Engineer: The target is a eukaryotic peptidylprolyl isomerase: MLSSLRSSRALQSTLVQCFKSRAASQQAAMGVTVETINGQNGDQATYPKKGQTVSVHYTGTLTDGTKFDSSRDRGKPFQFKIGAGEVIKGWDEGVAQMSLGQRATLTCSPDYAYGKKGHPGVIPPNSTLKFDVELLGMK

The starting nanobody, numbered sequentially along its chain, is: EVQLVESGGGLVQPGRSLTLSCAASGSDVSWSGEGWYRQAPGKQRELVAAIVMSNARYADSVKGRFTISRDNAKNSIYLQMNSLRPEDTALYYCARLHLLRPGGTYWGQGTQVTVSS

Computed backbone of the complex, before any changes:
């Protein structure tokens, strides 16, 4: 809330690796992070543009590893129009950072997912969500 | 746009069974799961059963008594409700769960189930 809290956190980063991990976790808790899985970086050239329909496979888990959704188990890729608010904010921003063929973990903070409400019966309130996403195509 | 139409509700005695049906029509090209929710008078809508990840999930209050199933050819889901109790009295809604969409649950109109002597 206060600007002194931001300064205090930055000034108290005395153990670089430890605070880098905590800063990265806090950054993930306030947005989305994209981390490539097993070096599958994609072509690093073709990125989705706003308004395109992208095709992905994904597996969604809570932070405890509980799966709540997967297109891979349905055997059919999931498609959505990127940048159009058709998906949670973490996906609109996170998948836009992925190149064709990339497979990555998207870690979405609650405000980039389902927030304080969650999704009744499936996603608890204030849940950080992880998605193993593979970008298969775009049109 | 998808439309969900529930049927099969009614008045039944405790210990009896009902099967609820939900037919989907219109276009809905993707969804994450589907399920049944219920709302009793003066209470919030609660999960009863859902198929998520091809797995059925159940509220604790209905485990062992209710079974959710899907017929892909008819684009329909069902709720088999056995050993009904007065506390199962509620308006039952079928839903399609778009877990990736903001506010992403499509609801039917509901079908009333009343369990009383």
């Amino acid at each position: 809330m206060l600007s002194s809290l931001r300064s205090s956190r930055a000034l108290q980063s005395t153990l670089v690796q430890c605070f880098k991990s905590r800063a990265a976790s806090q950054q993930a808790a306030m947005g989305v992070t994209v981390e490539t899985i097993n070096g599958q970086n994609g072509d690093q050239a073709t990125y989705p543009k706003k308004g395109q329909t992208v095709s992905v496979h994904y597996t969604g888990t809570l932070t405890d590893g509980t799966k709540f959704d997967s297109s891979r188990d349905r055997g059919k890729p999931f498609q959505f129009k990127i940048g159009a608010g058709e998906v949670i904010k973490g996906w609109d921003e996170g998948v836009a950072q992925m190149s064709l063929g990339q497979r990555a973990t998207l870690t979405c903070s609650p405000d980039y997912a389902y927030g304080k409400k969650g999704h009744p019966g499936v996603i608890p309130p204030n849940s950080t969500l992880k998605f193993d996403v593979e970008l298969l195509g775009m049109k | 746009e998808v439309q969900l139409v529930e049927s099969g509700g009614g008045l039944v005695q405790p210990g009896r069974s009902l099967t609820l049906s939900c037919a989907a029509s219109g276009s809905d090209v993707s969804w994450s799961g589907e399920g049944w929710y219920r709302q009793a008078p003066g209470k919030q809508r609660e999960l009863v059963a859902a198929i998520v990840m091809s797995n059925a999930r159940y509220a604790d209050s209905v485990k062992g008594r209710f079974t959710i199933s899907r017929d892909n050819a008819k684009n329909s889901i069902y709720l088999q409700m056995n050993s009904l109790r007065p506390e199962d009295t509620a308006l039952y809604y079928c839903a399609r769960l778009h877990l990736l969409r903001p506010g992403g649950t499509y609801w039917g109109q509901g079908t009333q189930v009343t369990v009383s002597s």

Analyst: All structures and binding changes here are computed predictions, not measurements.

Engineer: What do L99->D and L100->I in the binder's CDR3 do?

Analyst: Computed binding drops sharply, so the start remains the template. L99 lies against the target's D69, H119 and V122, while L100 fills a pocket lined by Y58, F78, V87, W91 and F131. The variant has no reliable pose, but an aspartate beside target D69 could cause repulsion.

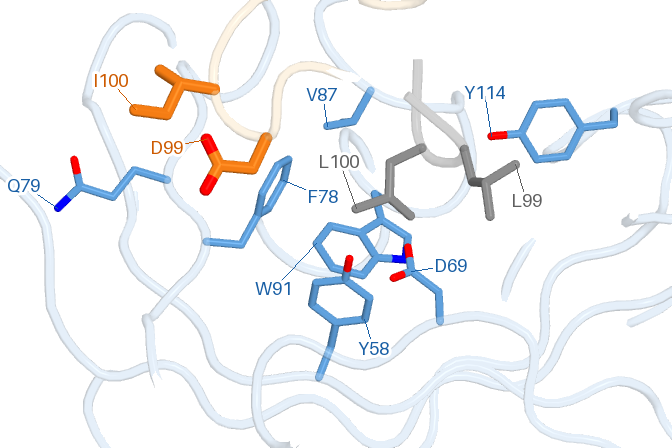
L99->D and L100->I are overlaid on the earlier pose near target Y58, D69 and W91, with old side chains gray, new ones orange and target residues blue. Here and below, any dashes link polar atoms that lie close in one sampled model; the text counts only contacts that most of the models share.

Engineer: How about W31->E in CDR1 with V52->F in CDR2?

Analyst: That ranks worse, and the template stays. W31 only grazes target R74, and V52 rests on target F68. Phenylalanine may be too bulky there, though the variant's placement is too uncertain to tell.

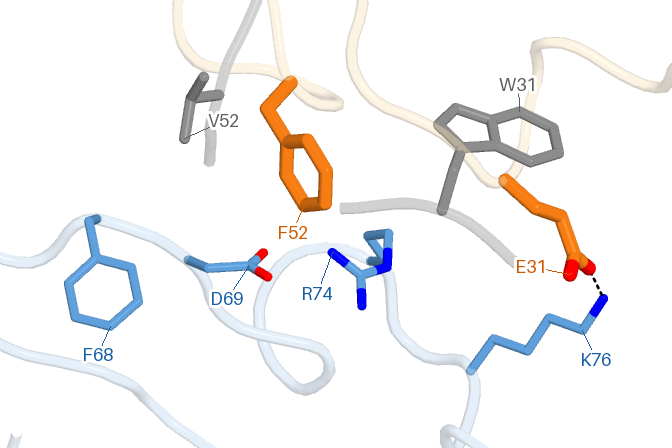
W31->E and V52->F are shown with target F68, D69 and R74.

Engineer: And L100->V with M53->L in CDR2?

Analyst: The pair is predicted to boost binding and becomes the template. V100 keeps the pocket's aromatic contacts and the backbone hydrogen bond to target I88, while L53 stays on target K67, F68 and D69 but leaves D73. Binder positions 99 and 100 lose their backbone bonds to target Y114, whereas binder R101 gains contacts with target F78 and E86. The shorter valine may let the loop settle differently.

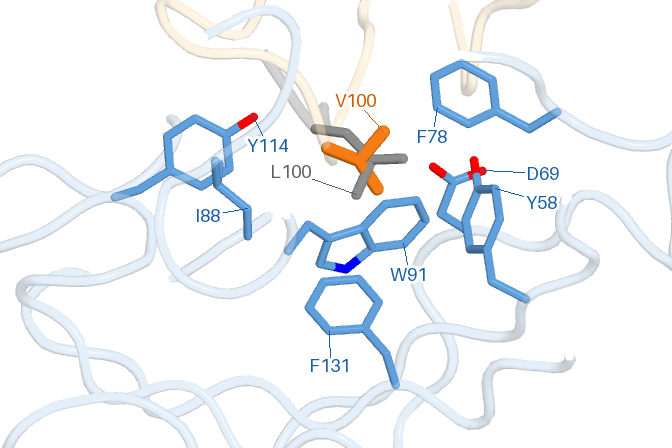
L100->V is shown among target Y58, F78, W91 and F131.

Engineer: What follows from S30->R in CDR1 and L99->H?

Analyst: The modelled interface deteriorates badly, so neither is kept. In the template, S30 just brushes target R74 and F78, and L99 sits among target F68, D69, H119 and V122. No dependable pose emerges. Arginine might repel R74, and histidine may suit leucine's partly nonpolar surroundings poorly.

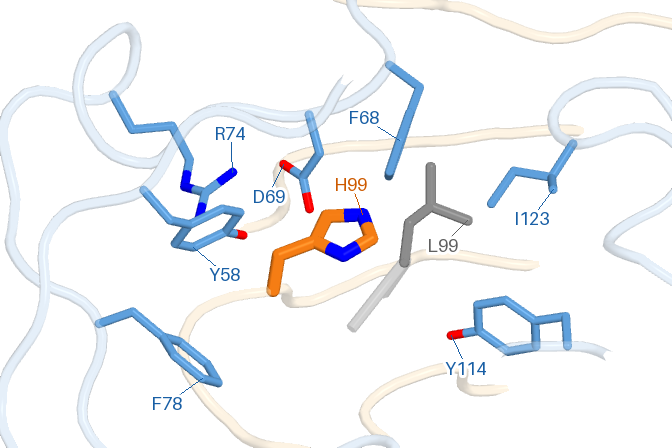
L99->H is overlaid on the template's pose near target F68, D69 and Y114.

Engineer: What about L97->Q and L99->Y, both in CDR3?

Analyst: Computed binding is about level, and the template stands. Q97 touches target H119 as leucine does. Y99 retains leucine's contacts, reaches target I123 and makes a backbone bond to target Y114, but binder T105 loses its hydrogen bond to H119. There seems to be room for a ring at 99, with gains and losses perhaps cancelling.

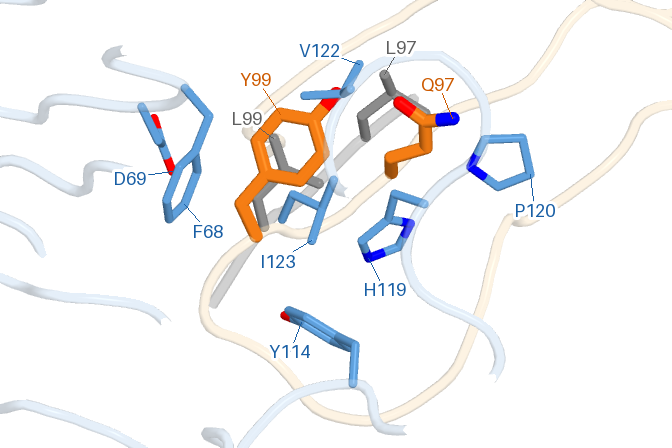
L97->Q and L99->Y appear with target F68, H119, V122 and I123.

Engineer: How does S32->Y in CDR1 fare with V100->F?

Analyst: The variant is predicted to bind much more weakly and is dropped. The template's small S32 hydrogen-bonds to target D69, and V100 already meets the pocket's aromatic walls. Either new ring could crowd its site, but there is no trustworthy pose to confirm that.

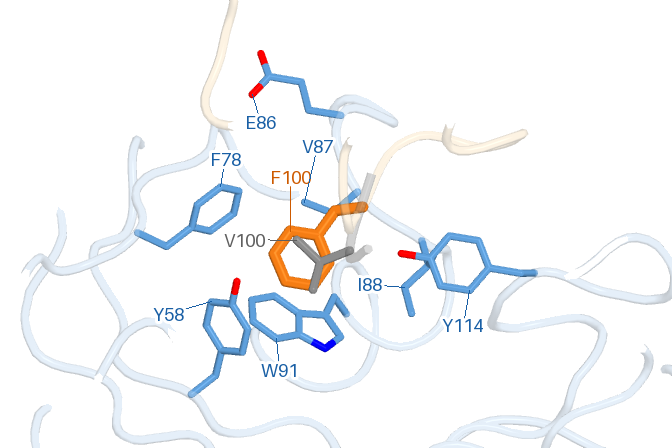
V100->F is shown with target Y58, F78 and W91.

Engineer: And R57->Y in CDR2 with P102->Y in CDR3?

Analyst: Computed binding goes down, leaving the template unchanged. Y57 rests against target G121 instead of hydrogen-bonding to its backbone. Y102 adds a backbone bond with target E86 and contact with I88. However, binder Y37 loses its bond to target P120, and binder L97 leaves target H119. Losses along that target loop may outweigh the gains.

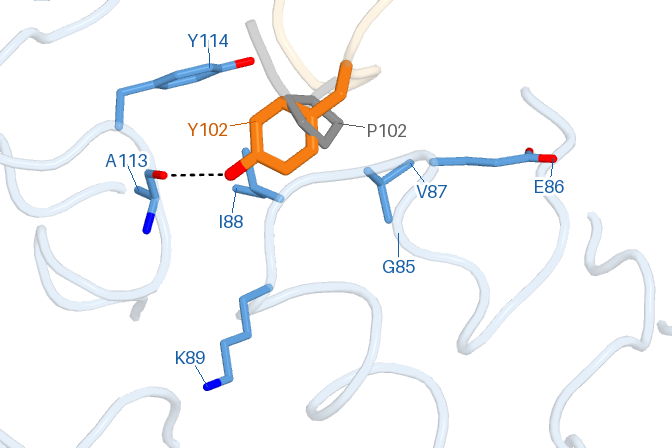
P102->Y appears beside target E86, V87 and I88.

Engineer: What happens with V100->Y and R101->I in CDR3?

Analyst: They rank far worse and are set aside. The variant cannot be placed reliably. Tyrosine may overfill valine's pocket, while isoleucine cannot reproduce the hydrogen bond from R101's side chain to the backbone of target E86.

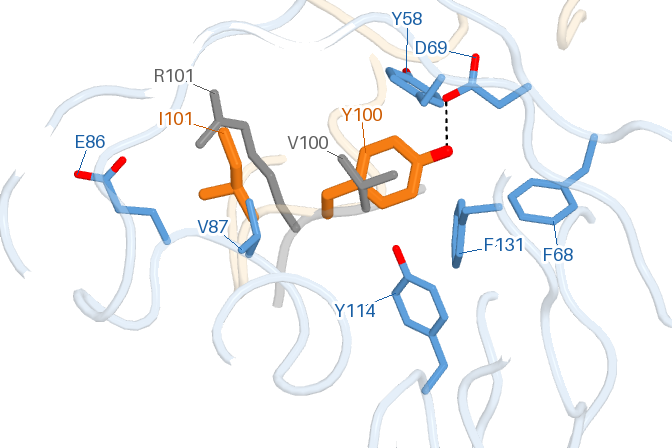
V100->Y and R101->I are shown with target Y58, E86, Y114 and F131.

Engineer: What about L97->F with T105->D, also in CDR3?

Analyst: The modelled interface improves, and both join the template. F97 keeps leucine's contact with target H119 and extends to V122, while D105 hydrogen-bonds to H119 as threonine does. The broader ring and the carboxylate, a good acceptor, may both suit that histidine. The gain comes despite binder R101 losing hydrogen bonds to target E86 and Y114.

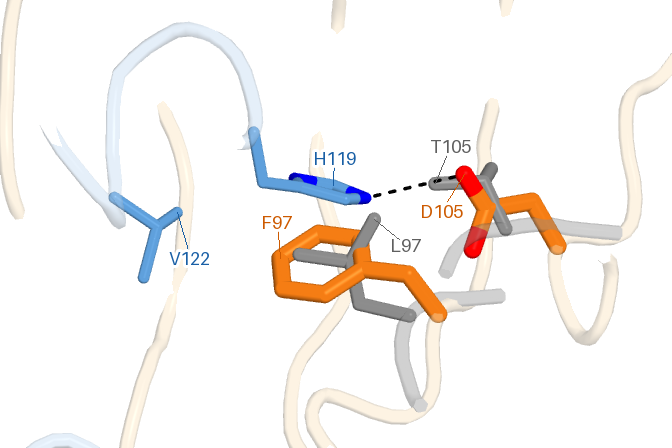
L97->F and T105->D appear with target H119 and V122.

Engineer: How does a round with S30->K and V100->I go?

Analyst: It is predicted to diminish binding, so the template holds. K30 touches target R74 as serine does, but brings like charges together. I100 trades target F78 for V87 and gains a backbone bond to Y114. Meanwhile, binder W31 and H98 lose backbone bonds to target R74 and Y114, respectively. Either charge or pocket fit could be responsible.

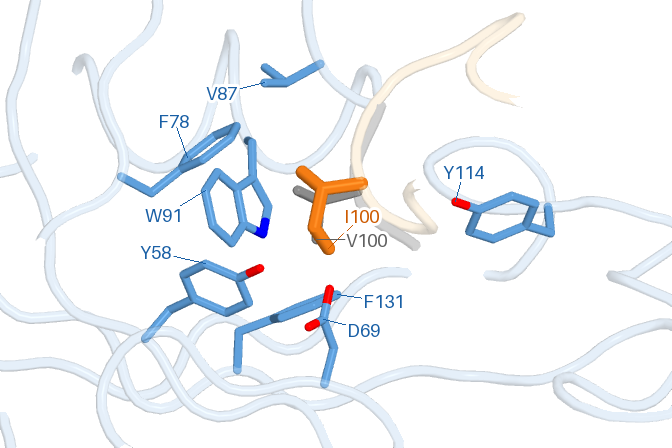
V100->I is shown among target Y58, F78, V87 and W91.

Engineer: And S32->P with L53->N?

Analyst: Computed binding falls steeply, and neither carries forward. P32 still touches target D69 but lacks the hydroxyl that bonds to it. N53 gains a hydrogen bond to target D73, yet gives up leucine's packing against K67 and F68. The new bond apparently cannot repay those losses.

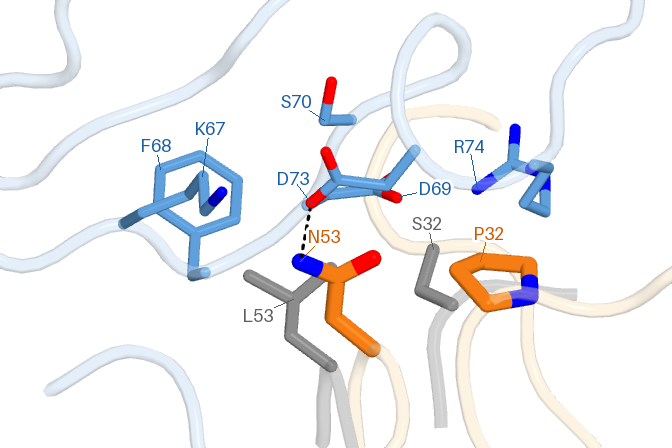
S32->P and L53->N appear with target K67, F68, D69 and D73.

Engineer: What do L53->F and D105->I give?

Analyst: A much worse ranking, so the template is retained. Without a credible pose, the reasons are tentative. Isoleucine cannot make aspartate's hydrogen bond to target H119, and phenylalanine may fit poorly where leucine lies along target K67, F68, D69 and D73.

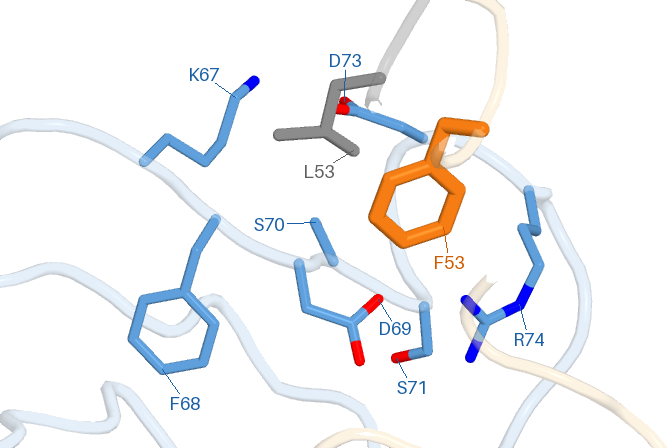
L53->F is shown beside target K67, F68, D69 and D73.

Engineer: How about V52->M and D105->Q?

Analyst: That variant is predicted to bind more weakly and is not kept. M52 touches target F68 and V122 just as valine does, and Q105 preserves the bond to target H119. Binder S32 and P102 lose packing against target D69 and I88, respectively, but the contacts do not clearly explain the decline.

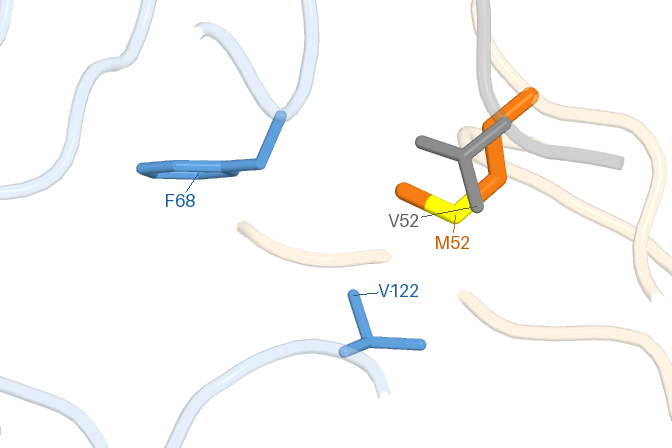
V52->M appears with target F68 and V122.

Engineer: And V29->N in CDR1 with R101->W?

Analyst: The modelled interface deteriorates, and the template stays. Neither residue at 29 touches the target consistently. In this template, R101 lies on target F78, bonds to the backbone of Q79 and forms a salt bridge with E86. W101 contacts only E86, through packing and a bond to its backbone, so losing the charge pair plausibly matters.

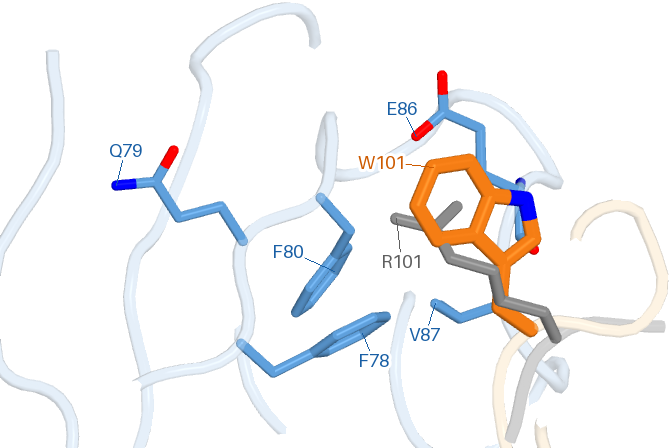
R101->W is shown with target F78, Q79 and E86.

Engineer: What comes of S30->D and P102->V?

Analyst: Computed binding goes up, making this the template. D30 adds a salt bridge to target R74, which fits the poorer results of variants with lysine or arginine there. Unlike proline, V102 has a backbone NH to donate, and it gains a backbone bond with target E86 while keeping V87 and leaving I88. Binder L99 also regains its bond to target Y114. Either edit may contribute.

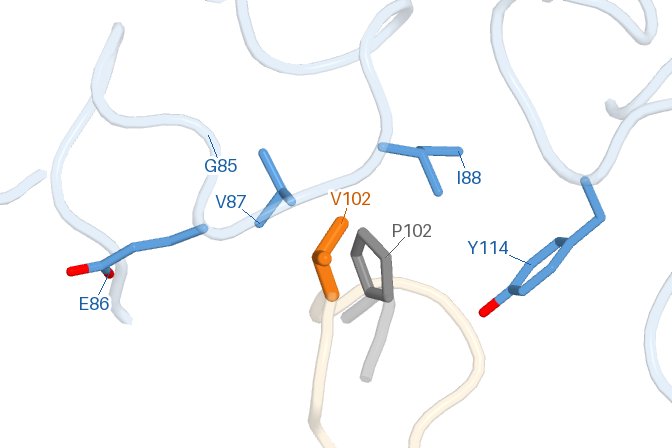
P102->V appears beside target E86, V87 and I88.

Engineer: Which design ranks best overall?

Analyst: The one carrying S30->D, M53->L, L97->F, L100->V, P102->V and T105->D. It ranks far better than the start, with a confidently predicted interface: EVQLVESGGGLVQPGRSLTLSCAASGSDVDWSGEGWYRQAPGKQRELVAAIVLSNARYADSVKGRFTISRDNAKNSIYLQMNSLRPEDTALYYCARFHLVRVGGDYWGQGTQVTVSS

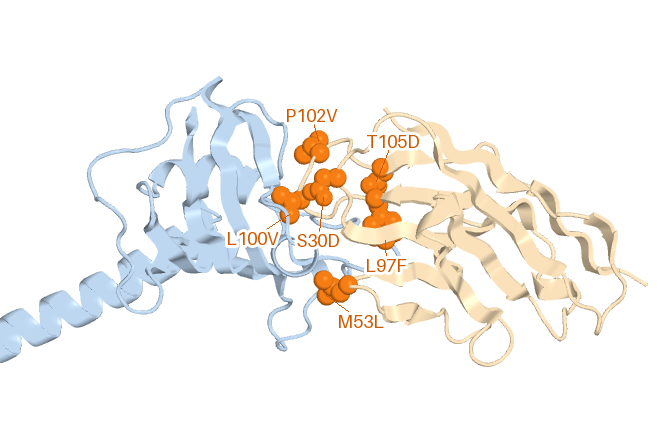
The whole final complex shows the target in pale blue and the binder in pale orange, with side chains that differ from the start as orange spheres.

Engineer: So what does this target want from a binder?

Analyst: The edits come in pairs, so individual preferences are inferred. The predictions favor a CDR3 with compact, nonpolar V100 in the target's aromatic pocket and L99 against target F68 and V122, though tyrosine seems tolerated at 99. Alongside them, R101 pairs with target E86, V102 offers that residue a backbone bond, and aromatic F97 and acidic D105 engage target H119.

Outside CDR3, they favor an acid at 30 facing target R74, a small hydrogen-bond donor at 32 for target D69, and moderate aliphatic side chains at 52 and 53 over target F68. Binder Y37 and R57 hold the target's backbone at P120 and G121.

The predictions argue against aromatic rings at 100, aspartate or histidine at 99, positive charge at 30, and giving up the polar side chains at 32, 101 and 105.